# Minibinder design against an HTH marR-type domain-containing protein

The target was an HTH marR-type domain-containing protein from Actinomycetes.

Target sequence: MATSRDLPQDRLAIGQLLVRLLREFRDDLAAPRTAAGYGDIREPHFQIFGNIRMGGVRLTELAERAQLSLAATSGLVNDLAAMGYVTRRPDPVDGRAKLIELTERGRGLMAVAGDRVADMERRWSELVGRKDFAQMTLTMQRLLDELNPKDSRG

Starting binder sequence: SKLLDDLTVFEIYFGPAFAYKRLQNGSTPEEIEKYKKTVREFIEAAKKQGDKIAVKYLERYLQ

Here is the predicted structure of the unmutated complex.
């Protein structure tokens, strides 16, 4: 059993840092999405959406990338299609399969989301200092690369 | 177009934007030009796919 002496006394444990920062990130992104006319999107839809290949992706690959069950992924894709963010087309290699791809509305959503994330990083960097924020994010990237050398994208 | 086709939505819309901002804050002109070259490759691929929104978004980072 861990005691208080086994944990940092001047900061949260890494797991709590990650959970709380992820919540702050998600909360920051939500309001501008609604104001730009994309208020029907919720966080699970966004996570699926970001893993779509620009040239199209099969449902099985999307589920693998999103680390969700095939059933959960299919439901989220159905929602996205109904809301007009994605469409399905026959895979030219295997006509029995479908490729999921972005619509113009889906690309518009991602442009707004990308602009908001860039603005949030500027605002967060001002809170802690630009050099410290840059070092933090670079170190986080290096850690991910070391934990998953096959999966890193350079 | 093959380069763009292999990238995810996150890599297109979040990747170049963040890399460009980091490079501007203390990067050499050589490092900035290398980044801009990569952005131009993404723009060319997006044009071949007819993705006008991606082109408009990415062109902002060549300033």
């Amino acid at each position: 059993m861990a005691t208080s002496r086994d944990l940092p006394q001047d900061r949260l444990a890494i797991g709590q840092l990650l959970v709380r920062l992820l919540r702050e990130f998600r909360d920051d992104l939500a309001a501008p999405r609604t104001a730009a006319g994309y208020g029907d999107i919720r966080e699970p839809h966004f996570q699926i959406f970001g893993n779509i290949r620009m040239g199209g992706v099969r449902l099985t690959e999307l589920a693998e990338r999103a680390q969700l069950s095939l059933a959960a992924t299919s439901g989220l894709v159905n929602d996205l299609a109904a809301m007009g963010y994605v469409t399905r087309r026959p895979d030219p290699v295997d006509g029995r399969a479908k490729l999921i791809e972005l619509t113009e509305r889906g690309r518009g959503l991602m442009a707004v989301a990308g602009d908001r994330v860039a603005d949030m990083e500027r605002r967060w960097s001002e809170l802690v200092g630009r050099k410290d924020f840059a070092q933090m994010t670079l170190t986080m990237q290096r850690l991910l690369d070391e934990l998953n050398p096959k999966d890193s994208r350079g | 177009s093959k380069l763009l086709d292999d990238l995810t939505v996150f890599e297109i819309y979040f990747g170049p934007a963040f890399a460009y901002k980091r490079l501007q804050n203390g990067s050499t002109p050589e490092e900035i030009e290398k980044y801009k070259k990569t952005v131009r490759e993404f723009i060319e691929a997006a044009k071949k796919q007819g993705d006008k929104i991606a082109v408009k978004y990415l062109e902002r980072y060549l300033q």

All structures and effects described here were computed, and none was confirmed by experiment.

## Round 1: Y57R

Y57R put a positive charge in the binder's third helix. Tyr57 had no assignable contacts, since the starting design could not be placed reliably on the target. The mutation was predicted to be harmless but no help. Placement stayed uncertain, and the start remained the working design.

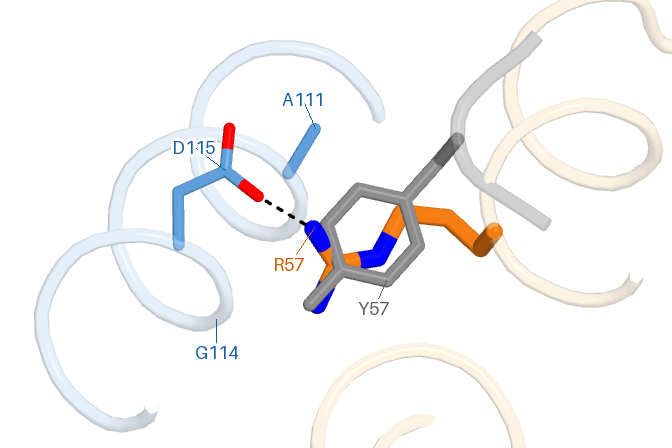
Y57R with target Ala111, Gly114 and Asp115, showing the old side chain in gray, the new one in orange and target residues in blue. Here and below, any dashes link polar atoms that lie close in one sampled model; the discussion ignores those that don't recur across predictions.

## Round 2: L4I/D5R/F18H

L4I/D5R/F18H changed the binder's N-terminal loop and first helix, at residues with no known partners. Predicted stability hardly moved. Neither the loop's charge reversal nor the more polar ring came with a defined interface, and the set was dropped.

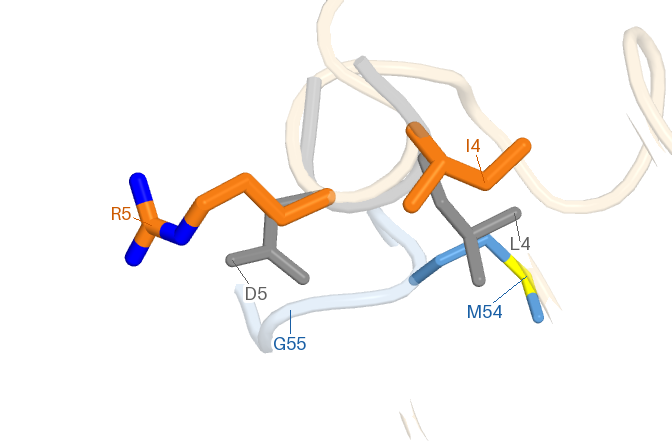
D5R and L4I with target Met54 and Gly55.

## Round 3: F18L

F18L made the binder's Phe18, still without a known partner, smaller and aliphatic. This was predicted to be neutral and was not kept. Leu18 grazed target Glu121, apparently too lightly to matter.

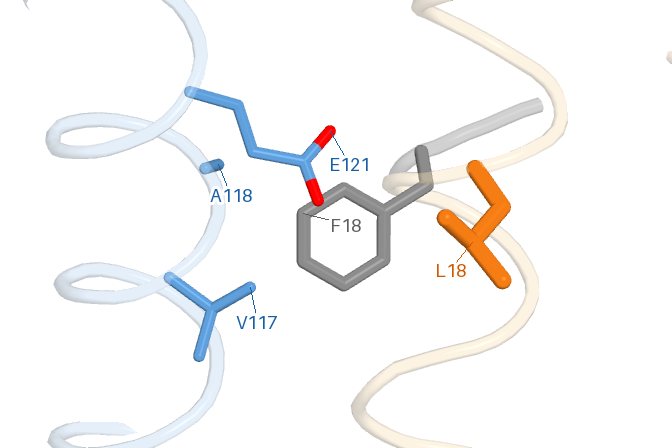
F18L with target Val117, Ala118 and Glu121.

## Round 4: T8I/E11G/Y13E

T8I/E11G/Y13E altered a loop threonine and two first-helix residues of the binder, none with established contacts. The combination was predicted to be harmful and was discarded. No dependable pose emerged, though glycine may have loosened the helix.

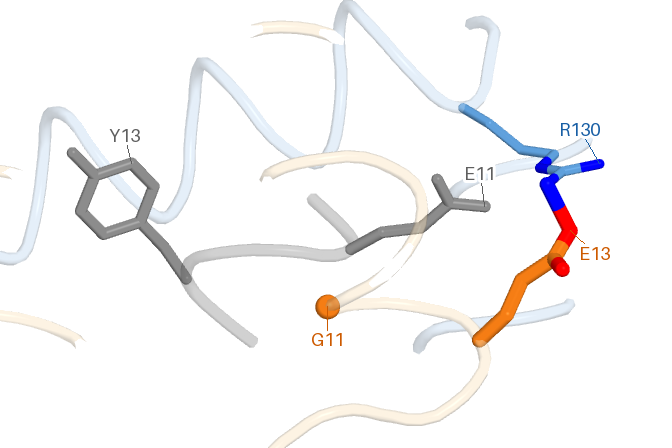
Y13E and E11G with target Arg130, the old binder laid onto the new pose.

## Round 5: K21R/Q49A

K21R/Q49A preserved a charge in the binder's first helix and trimmed a side chain in its second, both at sites without known partners. The pair was predicted to be harmless. Docking remained unresolved, and the working design stood.

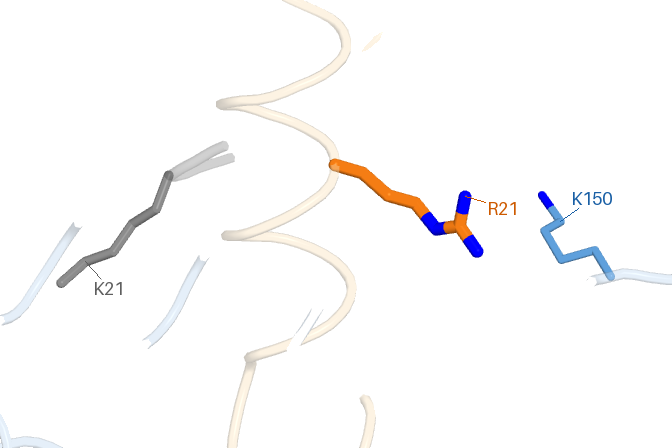
K21R with target Lys150, the old binder laid onto the new pose.

## Round 6: F18V/Y57R

F18V/Y57R removed two binder aromatics whose contacts were undefined. Together the mutations were predicted to destabilize the complex, and they were set aside. Y57R alone had been neutral, which implicated Val18 or the pairing in this background, but no contacts explained the loss.

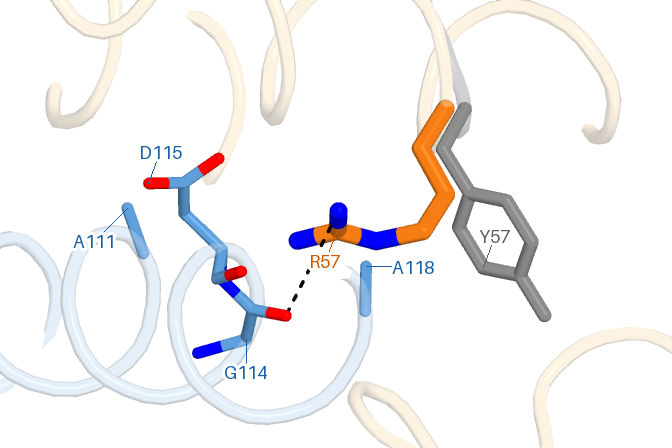
Y57R with target Ala111, Gly114, Asp115 and Ala118, the old binder laid onto the new pose.

## Round 7: L7K/E11R/Y57E

L7K/E11R/Y57E redistributed charge over the binder's N-terminal loop and its first and third helices, where no partners were established. The predicted effect was harmful, so the set was dropped. Without a trustworthy pose, no particular charge could be blamed.

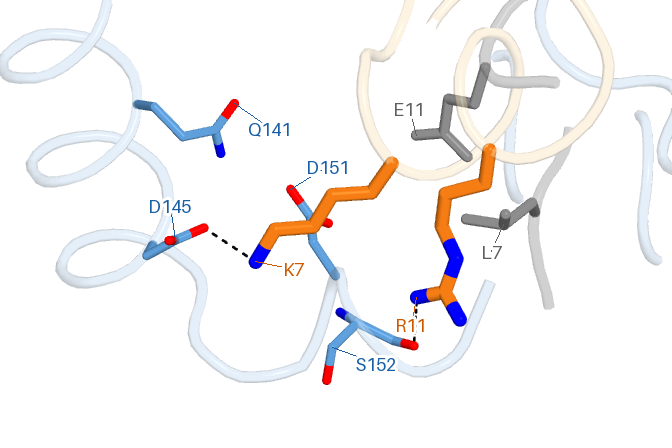
L7K and E11R with target Gln141, Asp145, Asp151 and Ser152, the old binder laid onto the new pose.

## Round 8: D6H/D51S

D6H/D51S took the negative charge from two binder loop aspartates with no assigned contacts. Predicted to destabilize the complex, the pair was rejected. Lost attraction to basic target residues was a possible cause, though the binder's position remained uncertain.

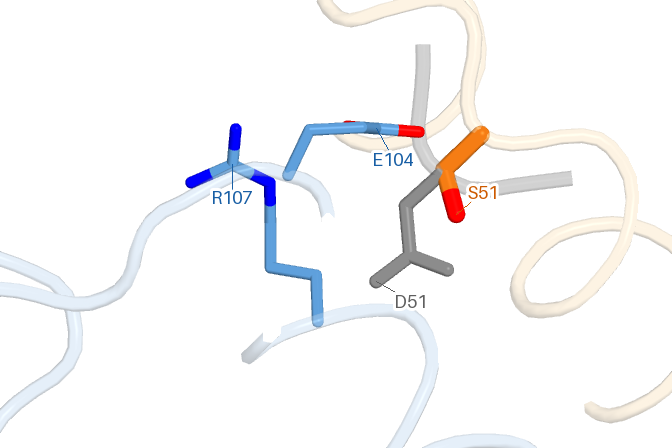
D51S with target Glu104 and Arg107, the old binder laid onto the new pose.

## Round 9: F14Q/F18W/R60E

F14Q/F18W/R60E made one first-helix phenylalanine polar, enlarged another and reversed a third-helix charge, all at binder sites of unknown role. The trio was predicted to be harmful and was not kept. No reliable contacts appeared to explain why.

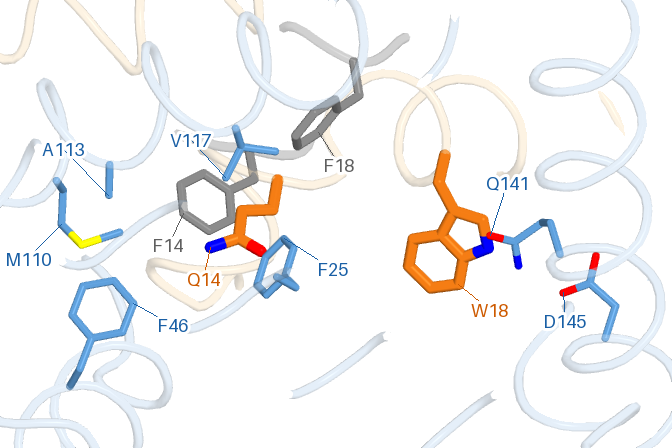
F14Q and F18W with target residues including Phe25, Phe46, Met110, Ala113 and Val117.

## Round 10: E11Y/R22H

E11Y/R22H exchanged two charged residues in the binder's first helix, neither with a known partner, for rings. A less stable complex was predicted, and the working design stayed. The pose was too doubtful to suggest a reason.

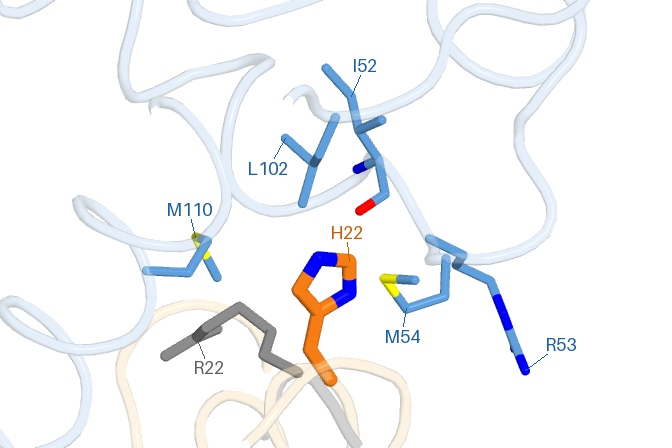
R22H with target Ile52, Arg53, Met54, Leu102 and Met110, the old binder laid onto the new pose.

## Round 11: F10Y/F14M

F10Y/F14M added a hydroxyl to the binder's Phe10 and made Phe14 a flexible chain. Neither first-helix ring had defined contacts. These fairly conservative mutations were predicted to be harmful and were dropped, with no settled interface to account for the result.

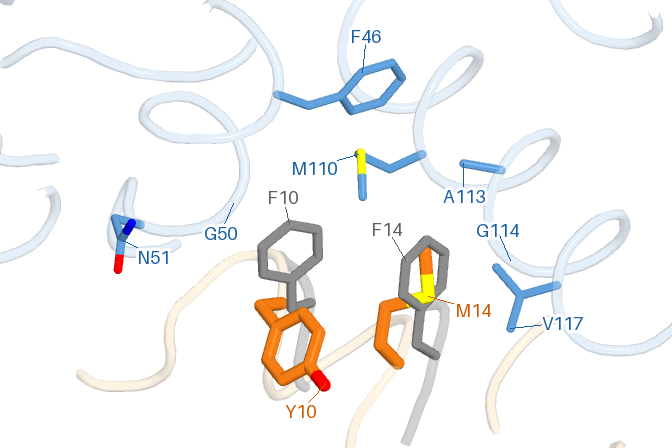
F14M and F10Y with target residues including Phe46, Gly50, Met110 and Val117.

## Round 12: K21N/N25E/Y57R

K21N/N25E/Y57R made the binder's first helix more acidic and its third more basic, at positions with no established partners. The combination was predicted to stabilize the complex and became the working design.

The binder now had a well-defined pose. Its Asn21 hydrogen-bonded to the backbone of target Ala118, and its Glu25 brushed target Arg130 and Ala134. Binder Arg57 packed against target Ala111 and Asp115, forming a salt bridge with the aspartate. Complementary charges plausibly helped fix the orientation. Because Y57R had done nothing alone, the gain seemed to need one or both of the other mutations.

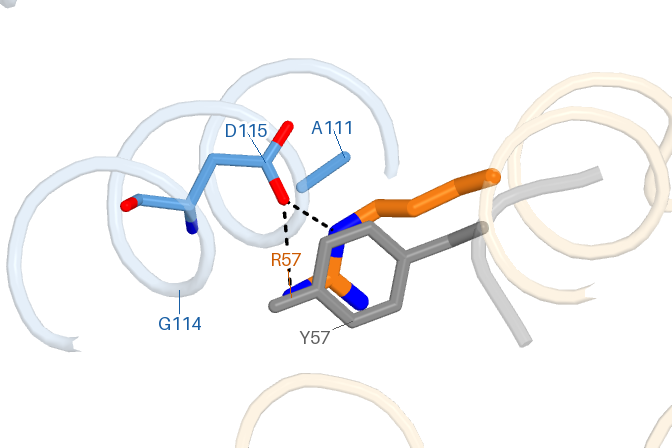
Y57R with target Ala111, Gly114 and Asp115.

## Round 13: V9T/Y13W

V9T/Y13W changed two residues in the binder's first helix. Val9 had made a backbone-to-backbone hydrogen bond with target Ile52 and nestled against Ile52, Leu102 and Met110. Binder Tyr13 had rested on target Arg107, Met110 and Ala111.

The pair was predicted to be severely harmful and was discarded. The defined pose vanished. Threonine may have brought an unsatisfied hydroxyl into a hydrophobic patch, or tryptophan may have been too bulky, but the two were not tested separately.

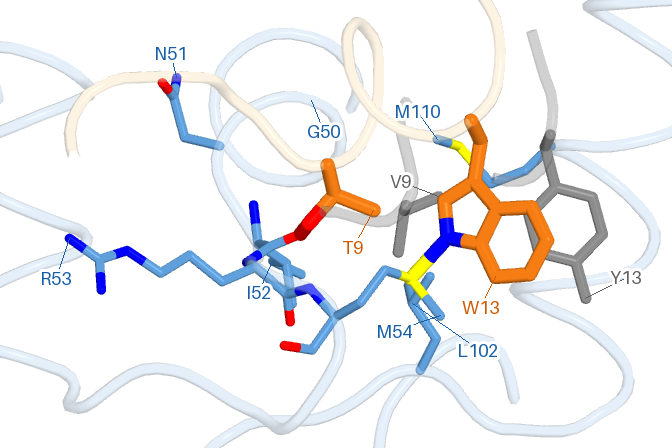
V9T and Y13W with target residues including Ile52, Met54, Leu102 and Met110.

## Round 14: Q24Y

Q24Y placed a ring in the binder's first helix, where Gln24 had only skimmed target Arg130. This single mutation was predicted to destabilize the complex greatly, and it was rejected. The binder could no longer be placed with confidence. A rigid ring might fit this edge poorly, although the faint original contact did not explain so large a loss.

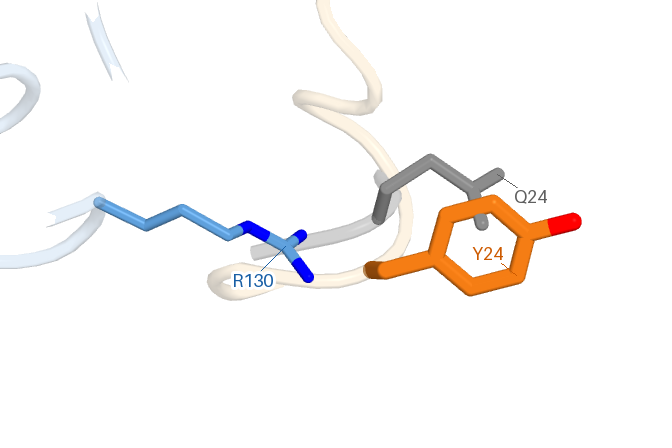
Q24Y with target Arg130, the variant laid onto the earlier design's pose.

## Round 15: I12V/A19L

I12V/A19L shortened the binder's Ile12, which lay against target Met54, and enlarged Ala19, a residue of the same helix with no persistent target contact. The pair was predicted to be harmless, without enough benefit to be kept.

Val12 still met Met54, and Leu19 found no steady partner. Binder Gln49 and Asp51 gained packing on target Gly55 and Met54, respectively, while binder Asn21 lost its hydrogen bond to target Ala118. These shifts may have cancelled out.

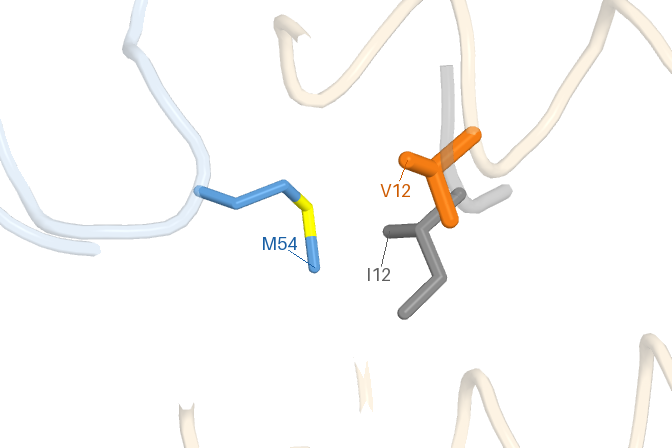
I12V with target Met54.

## Round 16: F18V

F18V shrank the binder's Phe18, which had been packing against target Glu121. This time the mutation was predicted to be helpful, and it joined the working design.

Val18 kept the Glu121 contact. Binder Asn21 gained a hydrogen bond to target Arg122, while binder Arg57 lost its packing against target Asp115. A compact side chain may have let the helices settle together more comfortably. Any such advantage depended on context, since F18V had been unfavorable in round 6, before Asn21 and Glu25 were present.

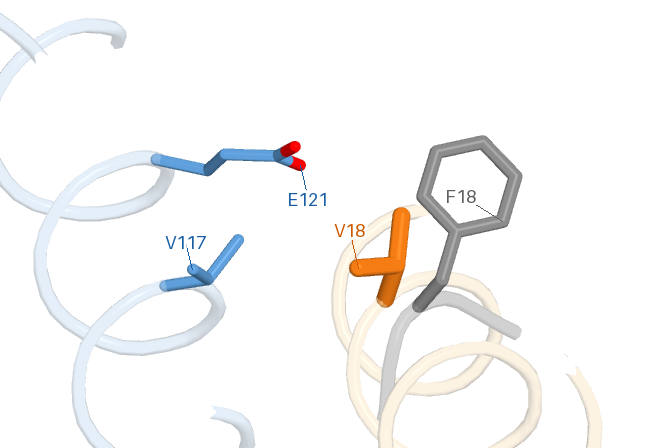
F18V with target Val117 and Glu121.

## Round 17: V55I

V55I lengthened a residue in the binder's third helix that had no lasting contact with the target. No real change in stability was predicted, and the mutation was left out. Ile55 also stayed clear of the interface, which probably explained the lack of effect.

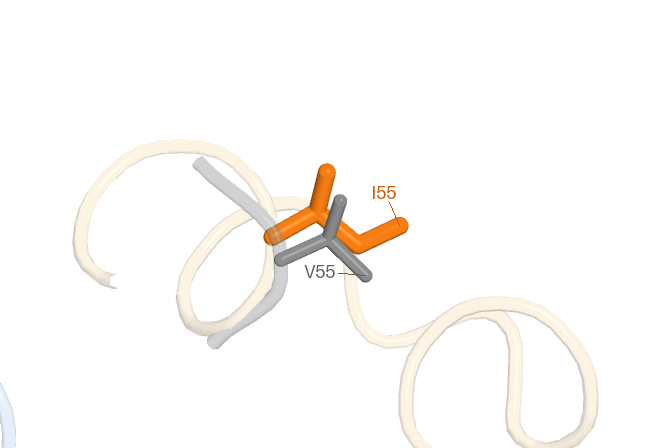
V55I, with no target residue close enough to be drawn.

## Round 18: F10V/I12V

F10V/I12V reduced two side chains in the binder's first helix. Phe10 had packed on target Gly50 and shared a backbone hydrogen bond with it, while Ile12 had leaned on target Met54. The pair was predicted to stabilize the complex and was carried forward.

Val10 only grazed target Phe49, Gly50 and Met110, and Val12 held on to Met54. Nearby binder residues found new packing partners on the target: Val9 with Met54, Phe14 with Met110 and Val18 with Ala118. In exchange, binder Val9, Phe14 and Asn21 gave up contacts with target Gly50, Phe46 and Arg122, respectively. Less bulk perhaps allowed the helix to reseat. I12V had been part of a neutral pair earlier, but neither mutation was tested alone.

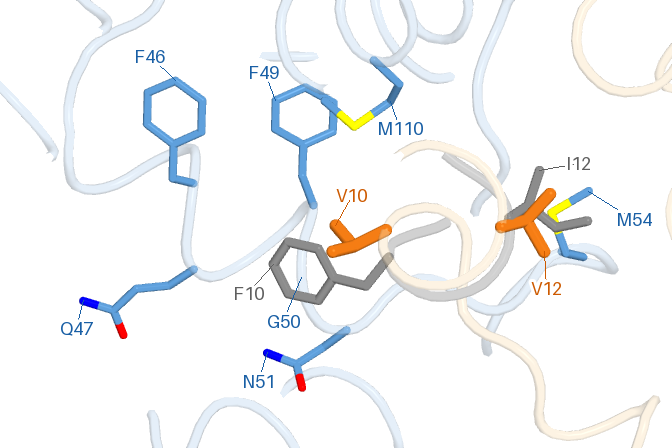
F10V and I12V with target residues including Phe49, Gly50, Met54 and Met110.

## What the predictions favored

The best design carried F10V/I12V/F18V/K21N/N25E/Y57R. It had a confidently modelled interface and was predicted to form a far more stable complex than the start.

Final binder sequence: SKLLDDLTVVEVYFGPAVAYNRLQEGSTPEEIEKYKKTVREFIEAAKKQGDKIAVKRLERYLQ

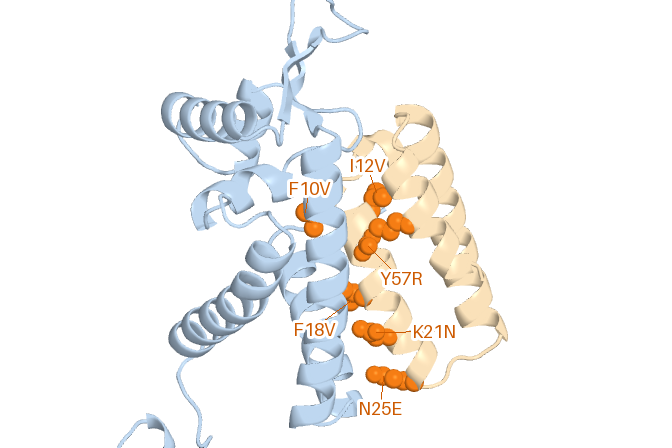
The final complex, with the target in pale blue, the binder in pale orange and side chains that differ from the start as orange spheres.

The predictions favored a largely hydrophobic first helix anchored by backbone pairing. Binder Leu7 and Val9 hydrogen-bonded to the target backbone at Met54 and Ile52, and the Val9 side chain sat among target Ile52, Met54, Leu102 and Met110. The binder's aromatic Tyr13 and Phe14 covered the target helix from Arg107 to Val117. Compact valines suited binder positions 10, 12 and 18 in this pose.

Around that core, the favored side chains were polar and matched the target's charges. Binder Asp6 and Asp51 formed salt bridges with target Arg53 and Arg107, and binder Arg57 and Arg60 both paired with target Asp115. The binder's Asn21 amide reached the backbone of target Ala118, and its Glu25 lay against target Arg130.

The clearest changes to avoid were tyrosine at binder position 24 and the pairing of a polar residue at 9 with a larger ring at 13. Mutation sets that removed Asp6 and Asp51, or replaced Phe14, were also predicted to be harmful, though only before the pose was defined and with no single mutation isolated.